A glutamate in a loop stands out at this site on a bacterial RNA-binding S4 domain-containing protein: the starting nanobody wraps its CDR2 around it, forming hydrogen bonds through both backbone and side chain. All structures and outcomes here are computed rather than measured, with each change judged from the predicted interface.

Target sequence: MIELQQFLKIVLNVSGGEAKHIIQEGLVYVNGVVETHRSRKLALEDEVEVNLEEVAGQKYRVSDFIEAQ

Starting nanobody: QVQLVESGGALVQPGGSLRLSCAASGFTSGIFYMRWYRQAPGKEREWVAGIFVRSSFKSYEDSVEGRFTISRDDARNTVYLQMNSLKPEDTAVYYCAALVRISRYYNEDYWGQGTQVTVSS

Folding the sequences together gives this model.
């Protein structure tokens, strides 16, 4: 299972330090609930949203980036 | 056709200050995130600071927080890194990078050529 910090690095193309700060500032929501723990494990059905104007309204579904093989 | 041009790198004494600039040109889509990386000899490139263009959210690597300030000039599409209280360990080539949103799921990263900062007595 992918952790929230690593997922944000992928979908935003940012460093681990950047992802950590975005999460810890309370800008990230998992299934509509704010998540401040960067090690939160994500399931394929989870949706992630980031409260930044640049990606406002964008929901990142984990299954869109992680495939079962 | 996109271009990032860094400038402002110099030799300075410990405790000194520098201001780096990164001018962006040729981008047909808006840049959504600009940042600075640095690479010291024999080390991996590391993230230093970044700014999201629309939200103005700023973030810093722990070792530079409080000493470095990232800022942006919308009119000139230019990002700055004000570096204060410089230390010998800040010696590196500093790279500007711009992240452009290509589609809903893809961002593309563009890099400058780098500018040398040397902190030495």
């Amino acid at each position: 299972m992918i952790e929230l910090q690593q997922f944000l690095k992928i979908v935003l193309n940012v460093s681990g330090g950047e992802a950590k700060h975005i999460i810890q500032e309370g800008l990230v929501y998992v299934n509509g609930v704010v998540e401040t723990h960067r090690s939160r494990k994500l399931a394929l059905e989870d949706e992630v949203e980031v409260n930044l104007e640049e990606v406002a309204g964008q929901k990142y579904r984990v299954s869109d980036f992680i495939e079962a093989q | 056709q996109v271009q990032l041009v860094e400038s402002g790198g110099a030799l300075v004494q410990p405790g000194g200050s520098l201001r780096l600039s990164c001018a962006a040109s040729g981008f047909t889509s808006g840049i959504f995130y600009m940042r600075w990386y640095r690479q010291a000899p024999g080390k991996e490139r590391e993230w230093v600071a970044g700014i999201f263009v629309r939200s103005s959210f700023k973030s810093y690597e722990d070792s530079v927080e409080g000493r470095f300030t990232i800022s942006r000039d919308d009119a000139r599409n230019t990002v700055y890194l004000q570096m204060n209280s410089l230390k010998p360990e800040d010696t590196a080539v500093y790279y500007c990078a711009a992240l452009v949103r290509i589609s809903r799921y893809y961002n593309e990263d563009y890099w400058g050529q780098g500018t040398q900062v040397t902190v030495s007595s």

That glutamate is target E54. Numbering runs sequentially along each chain, without an antibody scheme. Every replacement is in the binder, and each candidate is built from and compared with the working design, the best so far.

Binder R54, in CDR2, rests against target E54 and holds it through a backbone hydrogen bond. What does R54Q do?

Result: It is predicted to be harmless but no better, and is not kept. Glutamine preserves both interactions, and binder F32 gains contact with target V55. The positive charge appears dispensable.

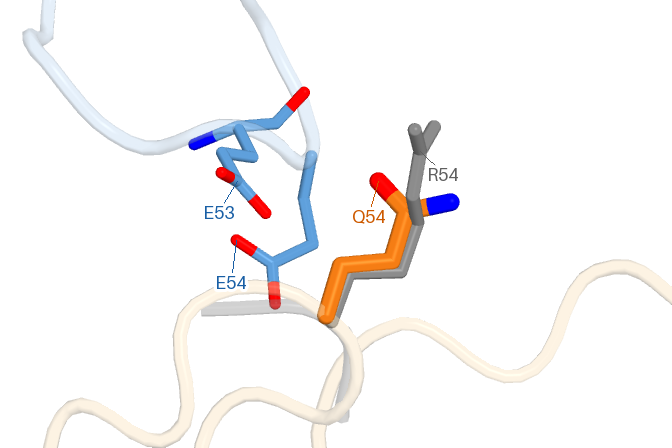
R54Q beside target E53 and E54, with the old side chain gray, the new one orange and target residues blue. In every panel, a dashed line is a polar contact in that particular model; the description keeps to bonds found in a majority of the models.

Binder F52, also in CDR2, lies against target I22, L52 and E54. How does F52K fare?

Result: The candidate underperforms in silico and is set aside. It cannot be placed reliably, but a charged amine probably suits the hydrophobic I22 and L52 poorly, despite the nearby glutamate.

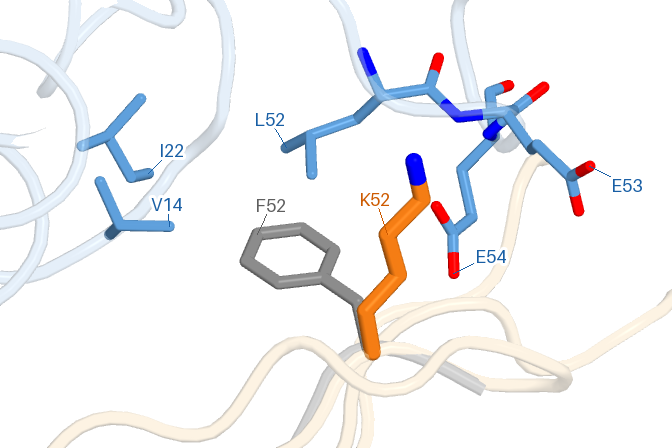
F52K laid onto the earlier pose, with target V14, I22, L52, E53 and E54.

In CDR3, binder R101 hydrogen-bonds to target Q58. What follows from R101P?

Result: The replacement is predicted to be helpful and joins the working design. Proline makes no lasting target contact, and binder R104 also loses its hydrogen bond to Q58, while binder N107 gains a backbone bond to target N13. Proline may help by restricting the loop's shape.

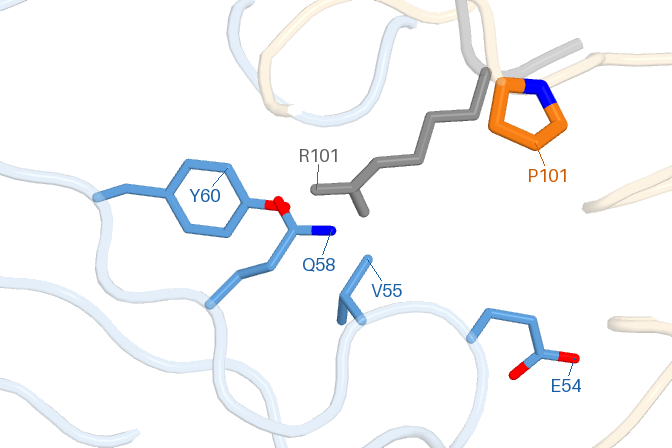
R101P with target E54, V55, Q58 and Y60.

Binder F32, in CDR1, touches target E54 and V55, while F57, in CDR2, covers target I22, E25, L27 and L52. What happens with F32L and F57I together?

Result: The pair is expected to reduce affinity sharply and is dropped. No dependable pose emerges. Smaller aliphatic side chains may cover these surfaces less well than rings, though neither replacement can be blamed individually.

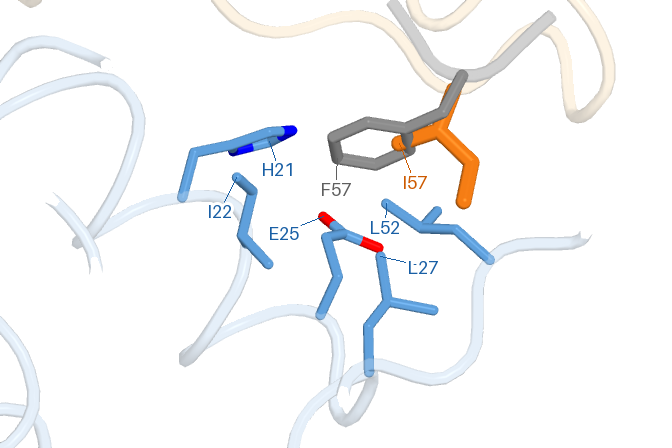
F57I with target H21, I22, E25, L27 and L52.

F52Y adds a hydroxyl to the binder ring that meets target I22, L52 and E54. What is its effect?

Result: Tyrosine is predicted to be harmful, so phenylalanine stays. The pose is uncertain, but burying a hydroxyl without a hydrogen-bond partner could explain the cost.

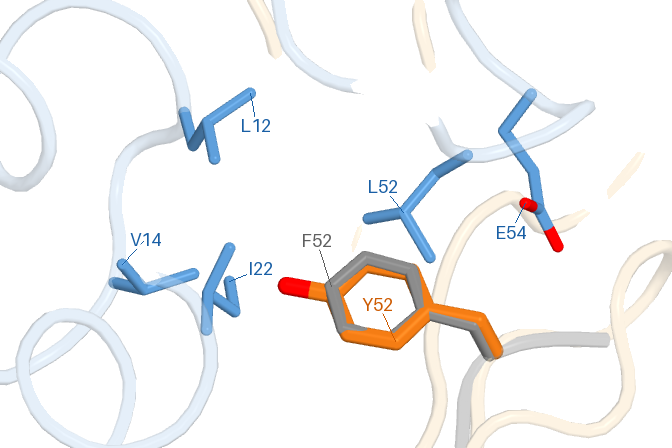
F52Y with target L12, V14, I22, L52 and E54.

Binder Y33, in CDR1, contacts target V14 and E18 and hydrogen-bonds to the latter; S59, in CDR2, touches target H21. How do Y33K and S59L perform?

Result: Together they underperform badly in silico and are discarded. There is no trustworthy pose to inspect. Lysine's charge may not make up for the lost ring, or leucine may crowd H21.

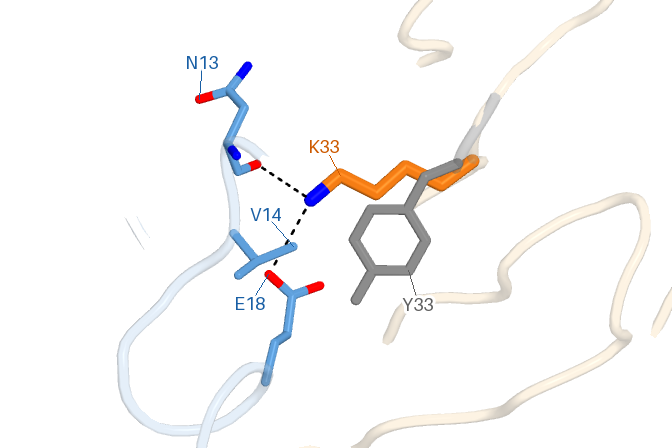
Y33K with target N13, V14 and E18.

Binder F52 sits against target I22, L52 and E54, whereas E108, in CDR3, has no consistent partner. What comes of F52W with E108Y?

Result: This candidate outperforms the working design in silico and replaces it. W52 keeps the same partners, and Y108 grazes target N13. Binder R54 and S55 gain contact with target E53 and L52 respectively, binder R104 regains its hydrogen bond to target Q58, and binder W47 loses its bond to target E18. The larger ring may fill the hydrophobic patch better, but Y108 could also contribute.

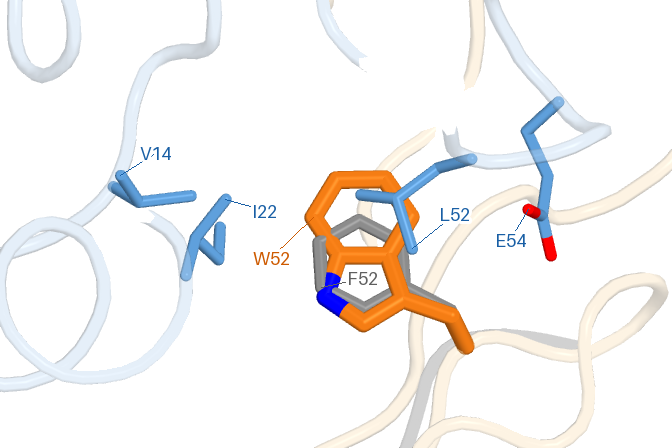
F52W with target V14, I22, L52 and E54.

In CDR3, binder R104 leans on and hydrogen-bonds to target Q58, and binder N107 makes a backbone bond to target N13. What do R104N and N107W do?

Result: They are expected to reduce affinity, and neither is kept. N104 still touches Q58 but without hydrogen bonds. W107 bonds to the backbone of target V11 and contacts target L12, N13 and V55, while binder F32 loses V55. The lost bonds, or competition for V55, may outweigh the added packing.

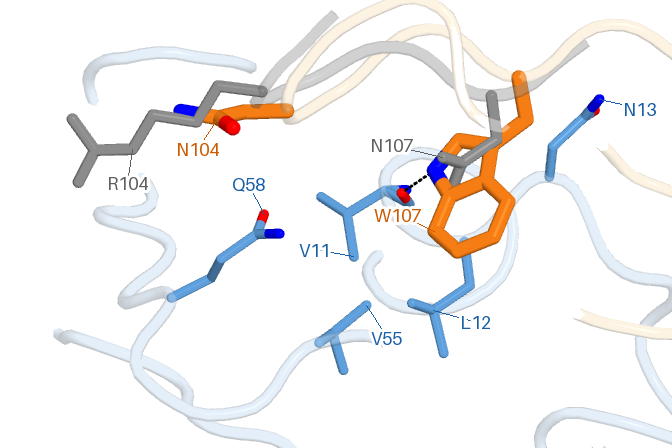
N107W and R104N with target V11, L12, N13, V55 and Q58.

In CDR1, binder Y33 touches target V14 and hydrogen-bonds to target E18, with which binder R35 forms a salt bridge. What about Y33A with R35I?

Result: The combination is predicted to be very harmful and is abandoned. Its placement is unresolved. Removing a ring along with these polar partners of E18 is a plausible cause.

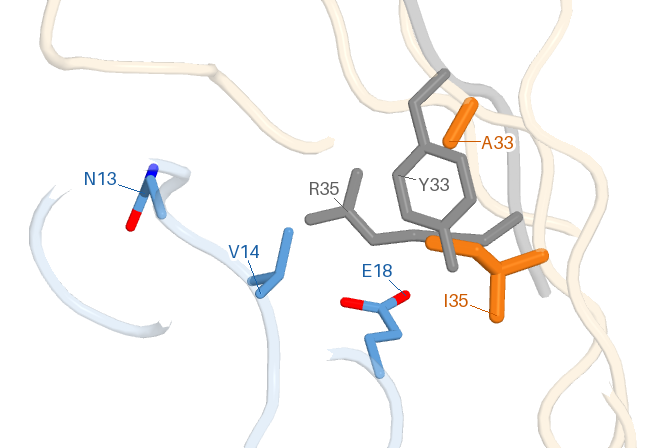
Y33A and R35I with target N13, V14 and E18.

Binder N107 has a backbone bond to target N13, which its CDR3 neighbour D109 only brushes. How do N107Q and D109N fare?

Result: The pair is expected to enhance affinity and is carried forward. Both contacts persist unchanged. Binder Y105 gains contact with target Q58, while binder R104 loses a hydrogen bond there and binder R54 leaves target E53. These shifts do not clearly explain the gain.

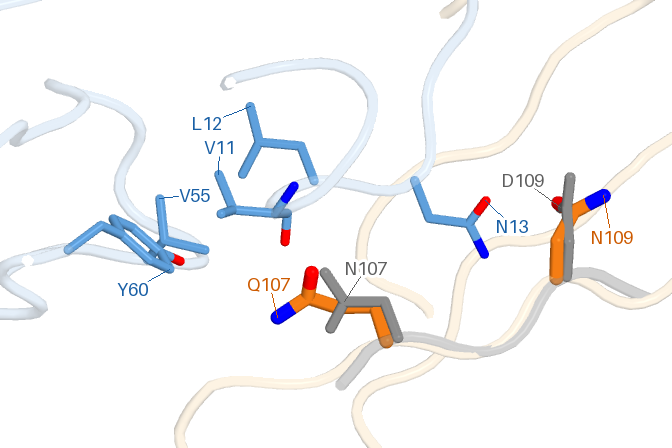
N107Q and D109N with target V11, L12, N13, V55 and Y60.

Binder V53, in CDR2, makes a backbone bond to target E54; P101 and S103, in CDR3, have no stable target contacts. What happens with V53S, P101R and S103R?

Result: The candidate underperforms markedly in silico and is dropped. S53 keeps the backbone bond, R101 bonds to target Q58 and the E54 backbone, and R103 finds no regular partner. CDR3 gains other bonds to the target backbone, but binder L99 leaves target N13 and binder R104 loses its backbone bond to Q58. The loop may be rearranging unfavorably.

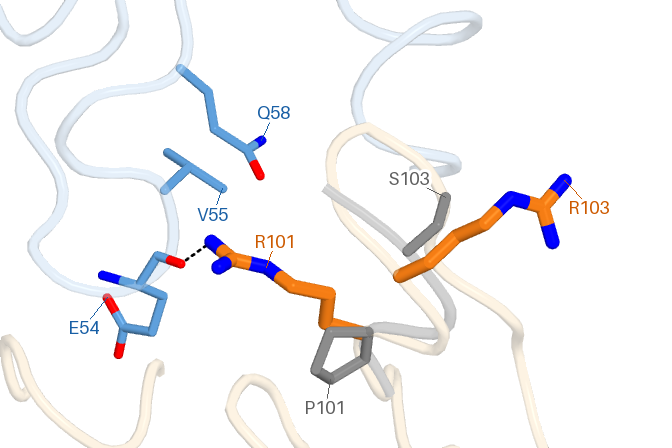
P101R and S103R with target E54, V55 and Q58.

Binder R104 has a backbone bond to target Q58, while binder P101 lacks a regular partner. What does pairing P101R with R104P do?

Result: A large reduction in affinity is expected, so the working design stands. R101 bonds to the backbone of target E54, P104 only skims target Q58 and Y60, and binder Y105 gains a bond to target D64. Proline at 104 apparently cannot substitute for proline at 101.

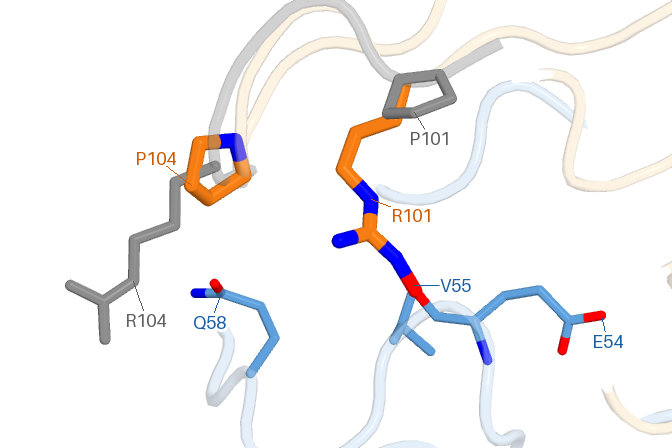
R104P and P101R with target E54, V55 and Q58.

Binder P101 makes no persistent target contact. What does P101R do alone?

Result: It is predicted to be strongly harmful, and proline stays. R101 again bonds to the backbone of target E54; binder R54 gains target E53, and binder Y105 loses its packing against target Q58. This replacement could account for both preceding losses, and it suggests that loop shape matters more here than an added hydrogen bond.

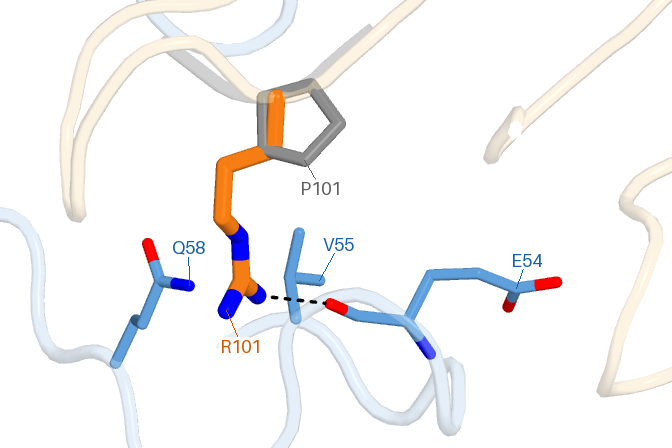
P101R with target E54, V55 and Q58.

Binder R35 forms a salt bridge with target E18 and bonds to the backbone of target N13. Binder R54 holds target E54, and binder S59 touches target H21. How do R35S, R54K and S59N perform together?

Result: They outperform the working design in silico, and all are adopted. S35 has no steady partner, and K54 keeps arginine's contacts. N59 touches H21, binder W52 reaches target V14, and both now hydrogen-bond to E18. Binder W47 gains contact with target S15, while binder Y37 and R104 lose bonds to target E18 and Q58 respectively. New partners for E18 may compensate for the salt bridge, though no single replacement can be credited.

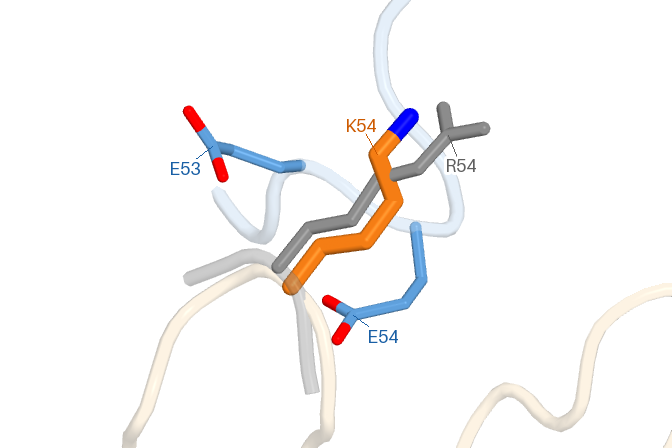
R54K with target E53 and E54.

Binder W52 now spans target V14, E18, I22, L52 and E54, with a hydrogen bond to E18. Binder Q107 hydrogen-bonds along target V11, L12 and N13. What follows from W52L and Q107Y?

Result: The pair is expected to reduce affinity greatly and is rejected. No convincing pose is found. Leucine lacks tryptophan's breadth and hydrogen-bond donor, and tyrosine lacks glutamine's amide; either loss could be responsible.

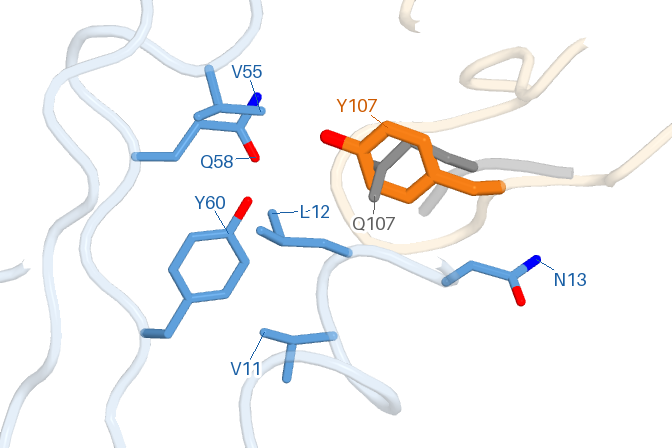
Q107Y laid onto the earlier pose, with target V11, L12, N13, V55, Q58 and Y60.

Binder F32 rests on target E54 and V55, and L99, in CDR3, on target N13. What do F32M and L99G do?

Result: They are predicted to be very harmful and are not kept. M32 retains only E54, and G99 has no lasting contact. Binder W52 loses packing against target E18, and binder S55 and N59 lose hydrogen bonds to target E53 and E18 respectively, although binder K54 now touches E53. Reduced packing or glycine's flexibility may loosen the wider interface.

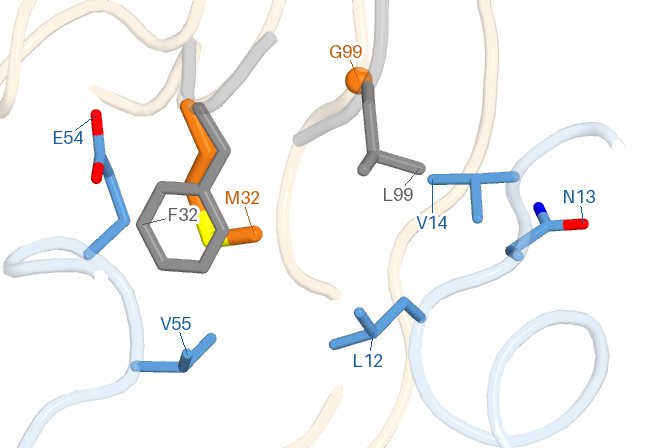
F32M and L99G with target L12, N13, V14, E54 and V55.

The best design overall carries R35S, F52W, R54K, S59N, R101P, N107Q, E108Y and D109N. It far outperforms the starting nanobody in silico, and its interface is predicted with confidence.

Final nanobody: QVQLVESGGALVQPGGSLRLSCAASGFTSGIFYMSWYRQAPGKEREWVAGIWVKSSFKNYEDSVEGRFTISRDDARNTVYLQMNSLKPEDTAVYYCAALVPISRYYQYNYWGQGTQVTVSS

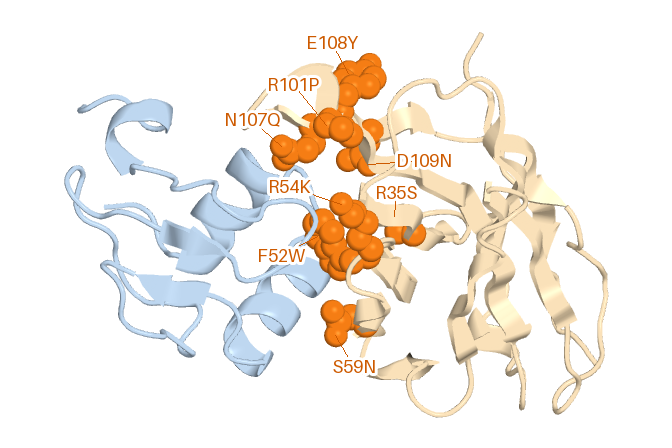
The whole final complex, with the target pale blue, the binder pale orange and side chains that differ from the start as orange spheres.

Against this target, the predictions favor an aromatic core: binder W52 and F57 over target I22 and L52, binder Y33 against target V14 and E18, and binder F32 beside target E54 and V55. Binder residues 53 to 55 hold E54 largely through backbone bonds, leaving some freedom in the side chain at 54. Neutral hydrogen-bond donors at binder 33, 52 and 59 suit E18, while framework W47, Y60 and D62 engage the target helix around K20 and H21. In CDR3, the favored design has proline at 101, leucine at 99 against target N13, tyrosines at 105 and 106 against target F65, and amides at 107 and 109 along the target backbone from V11 to N13.

The predictions disfavor lysine or tyrosine at binder 52 and arginine at 101. They also discourage removing the core's rings, although that evidence comes mostly from combined replacements.